Scientist: The target is a bacterial DUF503 domain-containing protein: MHVGTCEIRLRLHQIDSLKAKRGICKSLVAQLRNRFNVSVSEVEHLDSKEYLGLGIGSVSSSKAVIDQSFMRILEVLSDDRRFEVEDYAQTYL

The starting nanobody, numbered sequentially along its chain, is: QVQLQESGGGLVQAGGSLRLSCAASGTTLSSSGDGWYRQAPGKQREWVAGILPNGRAFYADFVKGRFTISRDNAKNTVFLQMNSLKPEDTAVYYCNRHDGVTEPGDEPWGKGTQVTVSS

Co-folded model of the target and the binder:
């Protein structure tokens, strides 16, 4: 059994308030949970209007399955005009 | 659906360099990201690097700035430039591109290209 995690830092475009950020975060977390077999939450930059830090976890019998899921998540995030993927790091437990 | 062919592997001394190529055919190129993976004997296949359609690249921690993934959309080709090679980089290297429909883990793998780094 493999458990993989990744942390993704998103740089938000021209966000006027933490309320607006919360809306983006809620929408994004719901989208990722619906499309992928992952656990996902905001885990860093909670008080920032400039950044959104996601933590994502996945379990599988195959590292490659986890890796491919994270790559597809990066594609989804990079196609979103509300932010840019600024940093990515992944780890296996 | 997607046909991928890896090439450019070989035998190299530690500290040396190799450039791997991945030619893709049979699909529309610019809508999906690409990844390089490797499998050493007795180990599971592991992710090395990924590149998105927009050209943004991501790397596993063990790369530590030694490898560079790149993509030439006009040639439908993905590259992995490997510098400062170490014996632990010895593996069969595979490229992979999802088709947007097949579930993760269900896409077929190619034959790969052998990289052997001697000390």
């Amino acid at each position: 059994m493999h458990v993989g995690t990744c942390e993704i830092r998103l740089r938000l475009h021209q966000i006027d308030s933490l309320k607006a950020k919360r809306g983006i975060c809620k929408s994004l977390v719901a989208q990722l949970r619906n499309r992928f077999n992952v656990s996902v939450s905001e885990v860093e930059h909670l008080d920032s209007k400039e950044y959104l830090g996601l933590g994502i976890g996945s379990v599988s019998s195959s590292k490659a399955v986890i890796d491919q899921s994270f790559m597809r998540i990066l594609e989804v995030l990079s196609d979103d005009r509300r932010f840019e993927v600024e940093d990515y790091a992944q780890t296996y437990l | 659906q997607v046909q991928l062919q890896e090439s450019g592997g070989g035998l190299v001394q530690a500290g040396g360099s190799l450039r791997l190529s991945c030619a893709a055919s049979g699909t529309t190129l610019s809508s999906s990201g690409d990844g390089w993976y490797r499998q050493a004997p007795g180990k599971q296949r592991e992710w090395v690097a990924g590149i998105l359609p927009n050209g943004r690249a991501f790397y596993a921690d063990f790369v530590k700035g030694r490898f560079t993934i790149s993509r030439d959309n006009a040639k439908n080709t993905v590259f992995l430039q490997m510098n400062s090679l170490k014996p632990e980089d010895t593996a069969v290297y595979y490229c992979n591109r999802h088709d947007g429909v097949t579930e993760p883990g269900d896409e077929p793998w190619g034959k790969g290209t052998q990289v052997t780094v001697s000390s």

All structures and binding outcomes here are model predictions, so experiments might show something different.

The first round makes L52V, G100L and T102L in the binder. What is the expected outcome?

Colleague: Binding likely improves, making this the current lead. In CDR2, L52 lay against target M71, L74 and E75. The shorter valine trades M71 for S78, and binder N54 gains a hydrogen bond to the S78 backbone. In CDR3, position 100 still has no lasting contact, and 102 keeps its backbone bond to target R72. No single substitution can take the credit.

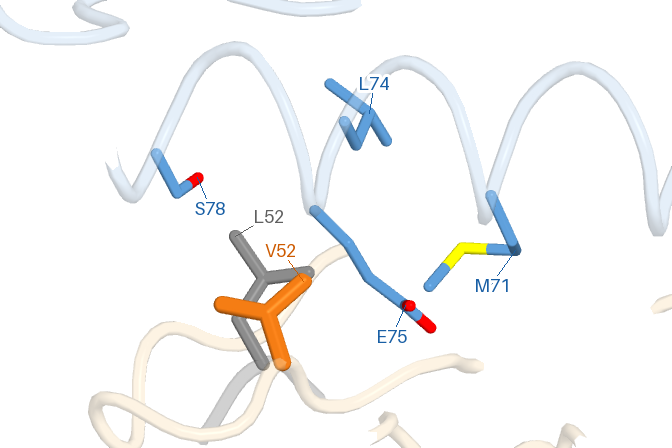
L52V is shown with the old side chain gray, the new one orange, and target M71, L74, E75 and S78 blue. Throughout, dashed lines are the polar contacts of just the one model drawn; the text goes by what most predictions agree on, which may be fewer bonds.

Scientist: Is S31D with V52L a neutral change?

Colleague: No, it is predicted to be detrimental. Leucine gives up target S78, and binder N54 loses its bond there. In CDR1, the new aspartate grazes target E75, where like charges may repel.

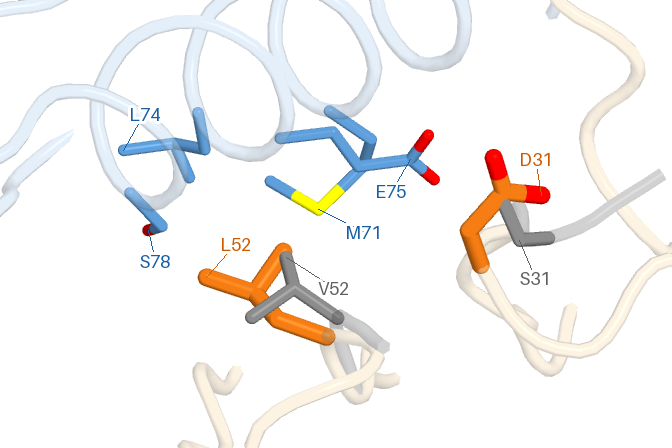
V52L and S31D appear with target M71, L74, E75 and S78.

Scientist: Summarise the consequence of D34N with V52L.

Colleague: Reduced binding is expected. Position 34 in CDR1 has no stable contact either way. Both contacts with target S78 go again, and binder H98 lets go of target E75, although binder L100 now reaches it.

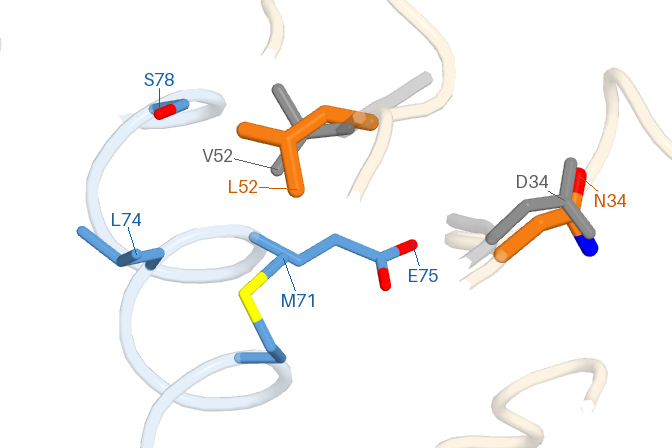
V52L and D34N are drawn with target M71, L74, E75 and S78.

Scientist: How do H98T and E107D in CDR3 change binding?

Colleague: They boost predicted binding and join the current lead. Threonine keeps the hydrogen bond to target E75 and leans on R72 instead of M71. Aspartate preserves the salt bridge to target R72 while adding packing and a backbone bond to Q68. Smaller side chains may let the loop settle closer, since binder P104 also gains target V65 and Q68.

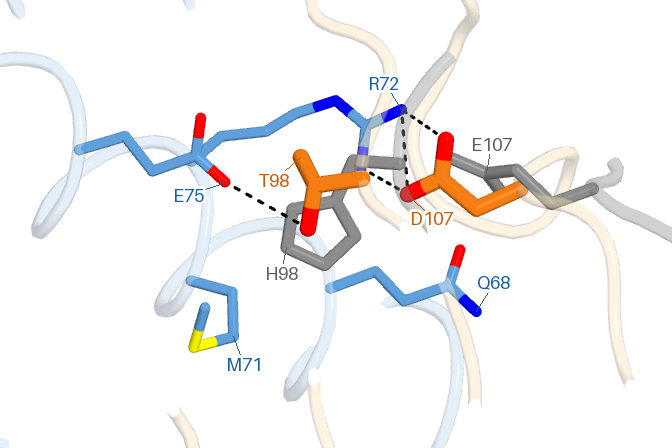
H98T and E107D appear with target Q68, M71, R72 and E75.

Scientist: Do E103Q, P104E and G105L tend to improve or spoil binding?

Colleague: They spoil it badly in the prediction. All three CDR3 positions disengage, losing the backbone bonds to target R72 and Q68 and the proline's packing along that helix. Binder N96 also loses its bond to Q68. Proline and glycine may support a loop shape that these replacements cannot.

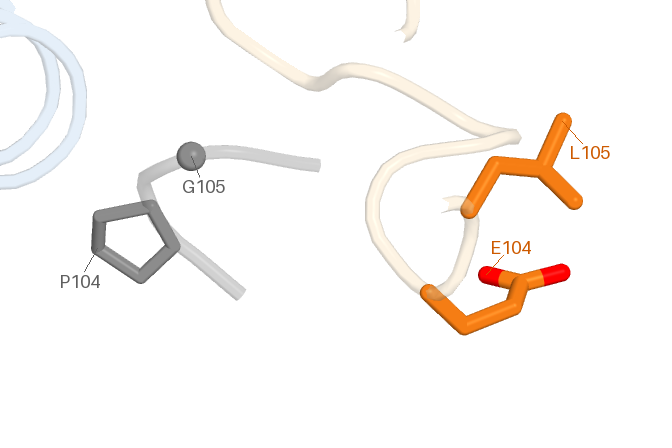
P104E and G105L are shown with the old binder laid onto the new pose and no target residue close enough to draw.

Scientist: What should we expect from N54Y with F58A in CDR2?

Colleague: Binding is likely much impaired. No reliable pose emerges, so the new contacts are unknown. Binder N54 bonded to target S78, and F58 covered target L74, V85 and Y88. Alanine would plausibly leave that hydrophobic patch bare, but the tyrosine could also be responsible.

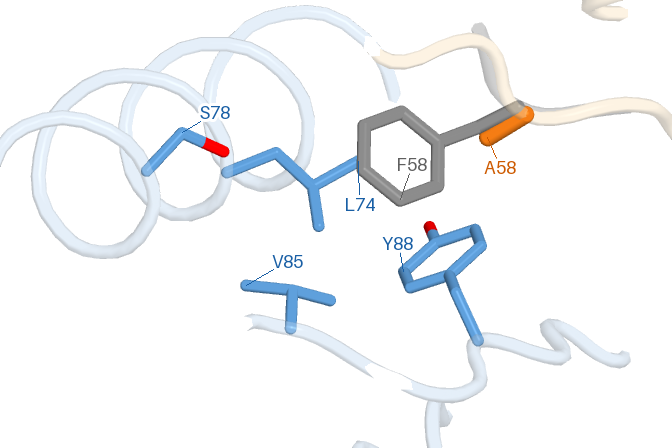
F58A is laid onto the earlier design's pose, with target L74, S78, V85 and Y88.

Scientist: Is a round of T98H, E103F and D107E neutral?

Colleague: No, modelled binding weakens. Glutamate at 107 keeps the salt bridge but loses target Q68, and histidine shifts from target R72 back to M71. F103 only brushes R72, where E103 made a backbone bond.

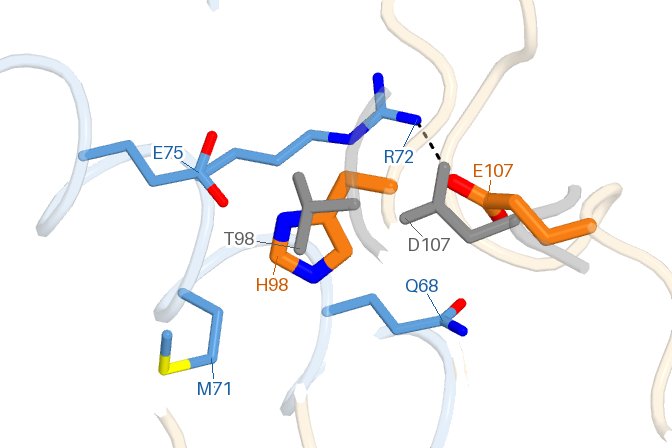
T98H and D107E appear with target Q68, M71, R72 and E75.

Scientist: How would you sum up D34N, V52P and P104S?

Colleague: Greatly reduced binding is predicted. Proline at 52 retains target S78 but loses L74 and E75. Serine at 104 hydrogen-bonds to target S69 while giving up V65 and R72, and binder N96 and D107 lose their bonds to target Q68. Position 34 only skims target M71 either way.

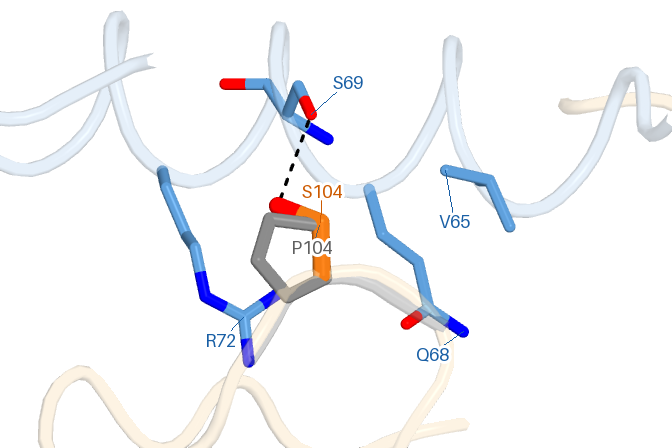
P104S is drawn with target V65, Q68, S69 and R72.

Scientist: Briefly, what do D34P, T98I and L102G do?

Colleague: They sharply erode computed binding, leaving no trustworthy pose. Isoleucine lacks the hydroxyl that threonine offered target E75, while proline and glycine could disturb the loops, including binder L102's backbone bond to target R72. The cause remains uncertain.

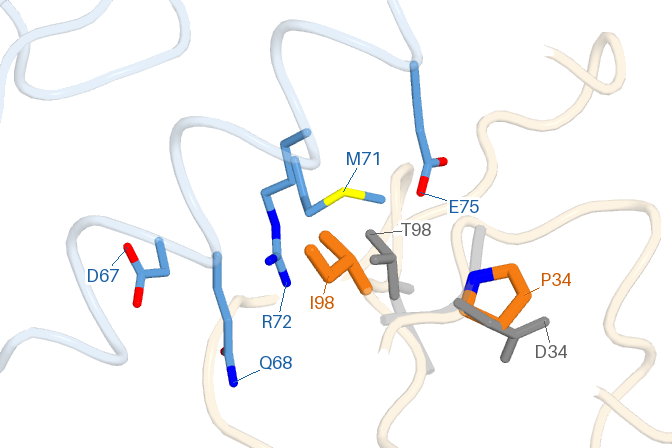
T98I and D34P are laid onto the earlier design's pose, with target D67, Q68, M71, R72 and E75.

Scientist: Does L100M with L102R help or hurt?

Colleague: It seems to do neither in the prediction, so the current lead stays. Methionine rests on target R72 as leucine did. Position 102 bonds to R72 through its backbone, which may explain why such a different side chain is tolerated.

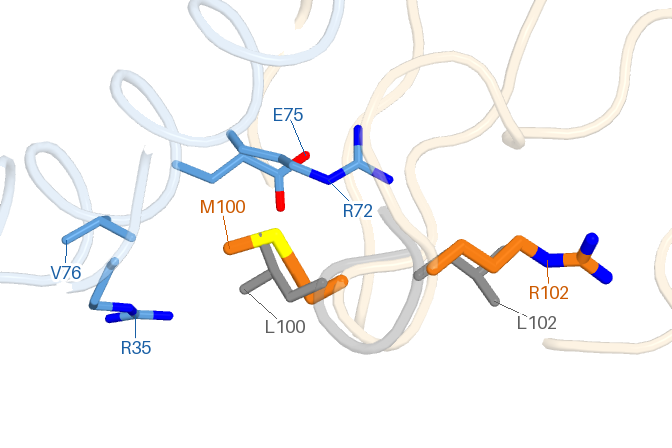
L100M and L102R appear with target R35, R72, E75 and V76.

Scientist: How should R56T with L100T compare with the current lead?

Colleague: Binding is likely far weaker. In CDR2, the long R56 reached the backbone of target strand residues V85 and E86, and threonine does not. T100 exchanges packing on target R72 for a backbone bond to Q68. The pose shifts, and binder N96 loses its own bond to Q68.

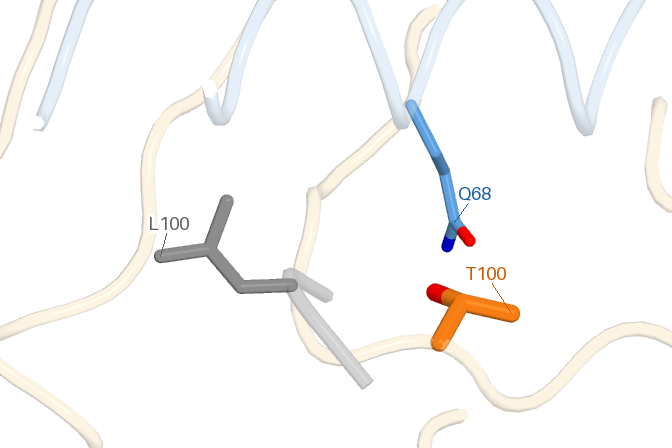
L100T is shown with target Q68, the old binder laid onto the new pose.

Scientist: Is G33S with T98L neutral?

Colleague: Yes, it is predicted to be, and neither is kept. In CDR1, serine hydrogen-bonds to target E75, as the glycine backbone did. Leucine leaves target R72 and E75 for Q68 and M71, so new packing may offset threonine's lost hydrogen bond.

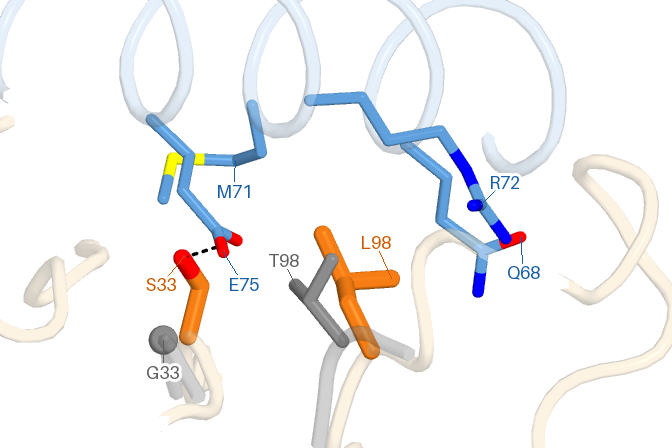
T98L and G33S appear with target Q68, M71, R72 and E75.

Scientist: What is the consequence of D34S with P104D?

Colleague: Essentially unaltered binding is expected, and the current lead stands. Position 34 still just skims target M71. Aspartate replaces the proline's helix packing with a hydrogen bond to target loop residue S61, suggesting that proline is not indispensable.

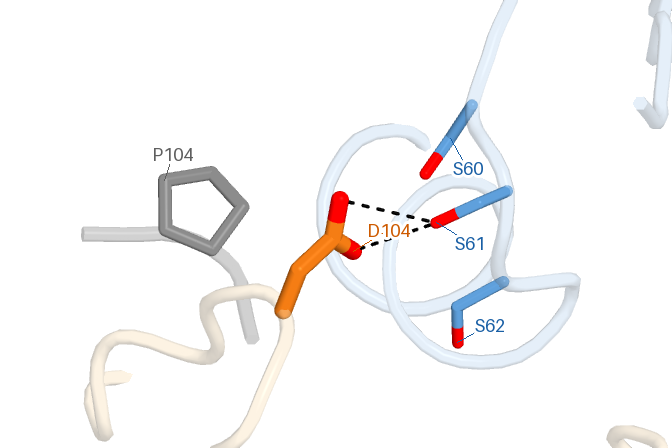
P104D is shown with target S60, S61 and S62, the old binder laid onto the new pose.

Scientist: How does a round of N54D, G105S and D106Q change binding?

Colleague: It severely erodes modelled binding. D54 loses the bond to the target's S78 backbone, perhaps because aspartate lacks asparagine's hydrogen-bond donor. Binder G105's backbone bond and D106's light touch on target Q68 both vanish. The pose moves, and binder N96 loses Q68 too.

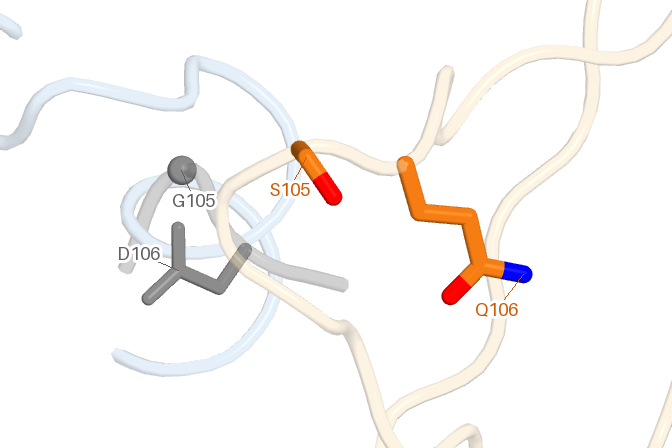
G105S and D106Q are shown with the old binder laid onto the new pose and no target residue within drawing range.

Scientist: Do L29V and D34N in CDR1 tend to improve or spoil binding?

Colleague: They are predicted to improve it, and both enter the current lead. Position 29 stays off the interface, and 34 still only grazes target M71. Elsewhere, binder W47 gains M71 and L100 gains target E75, while binder T98 loses E75. These contacts do not clearly explain the gain.

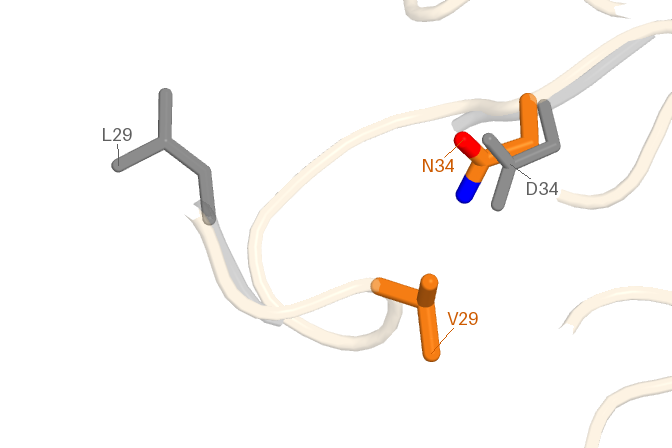
D34N and L29V are shown with no target residue close enough to draw.

Scientist: What is expected from L102W with P104W?

Colleague: Binding is likely impaired. W102 lies against target V65 but loses the backbone bond to R72. W104 scarcely reaches target S61, whereas proline fitted against Q68, S69 and R72. Two bulky rings may be too much for this loop.

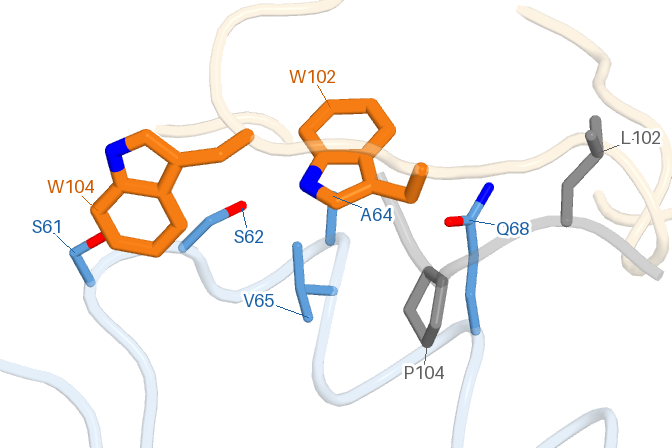
P104W and L102W appear with target S61, S62, A64, V65 and Q68, the old binder laid onto the new pose.

Scientist: Are S31D, V52L and D107G neutral together?

Colleague: No, they are predicted to be highly detrimental. Glycine removes the salt bridge to target R72, and position 31 loses its faint contact with target E75. As in the other V52L rounds, binder residues 52 and 54 both lose target S78.

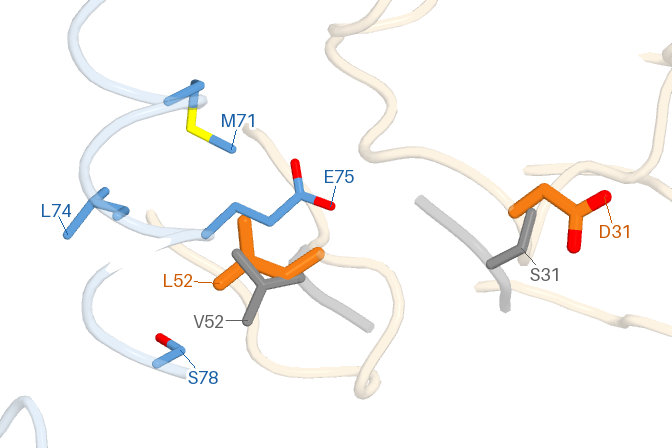
V52L and S31D are drawn with target M71, L74, E75 and S78.

Scientist: Which design is best overall?

Colleague: The one carrying L29V, D34N, L52V, H98T, G100L, T102L and E107D. It is predicted to bind far better than the start, with a confidently modelled interface: QVQLQESGGGLVQAGGSLRLSCAASGTTVSSSGNGWYRQAPGKQREWVAGIVPNGRAFYADFVKGRFTISRDNAKNTVFLQMNSLKPEDTAVYYCNRTDLVLEPGDDPWGKGTQVTVSS

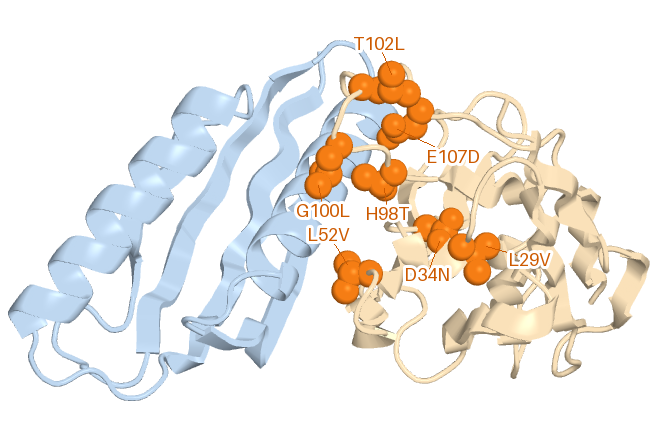
The whole final complex shows the target pale blue, the binder pale orange, and side chains that differ from the start as orange spheres.

Scientist: What does this target want from a binder?

Colleague: The predictions favor a close fit along the target helix bearing Q68, R72, E75 and S78, though substitutions always come in groups, so individual preferences are inferences.

In the binder's CDR2, they favor compact valine at 52, a hydrogen-bond donor at 54, long arginine at 56 to reach the target strand, and aromatic F58 over the hydrophobic patch. Framework residues Y37, Q44, E46 and W47 also carry the interface, but are never varied.

In CDR3, they favor a short acidic side chain at 107 for target R72, hydrophobic packing at 100, and a loop whose backbone can bond to R72 and Q68, with glycine at 105. Threonine or leucine suits 98, leucine or arginine suits 102, and proline or aspartate suits 104. In CDR1, V29 with N34 is favored for unclear reasons.

They disfavor combinations that put leucine or proline at binder position 52, cut back R56 or F58, remove the charge at 107, replace G105, or load CDR3 with tryptophans.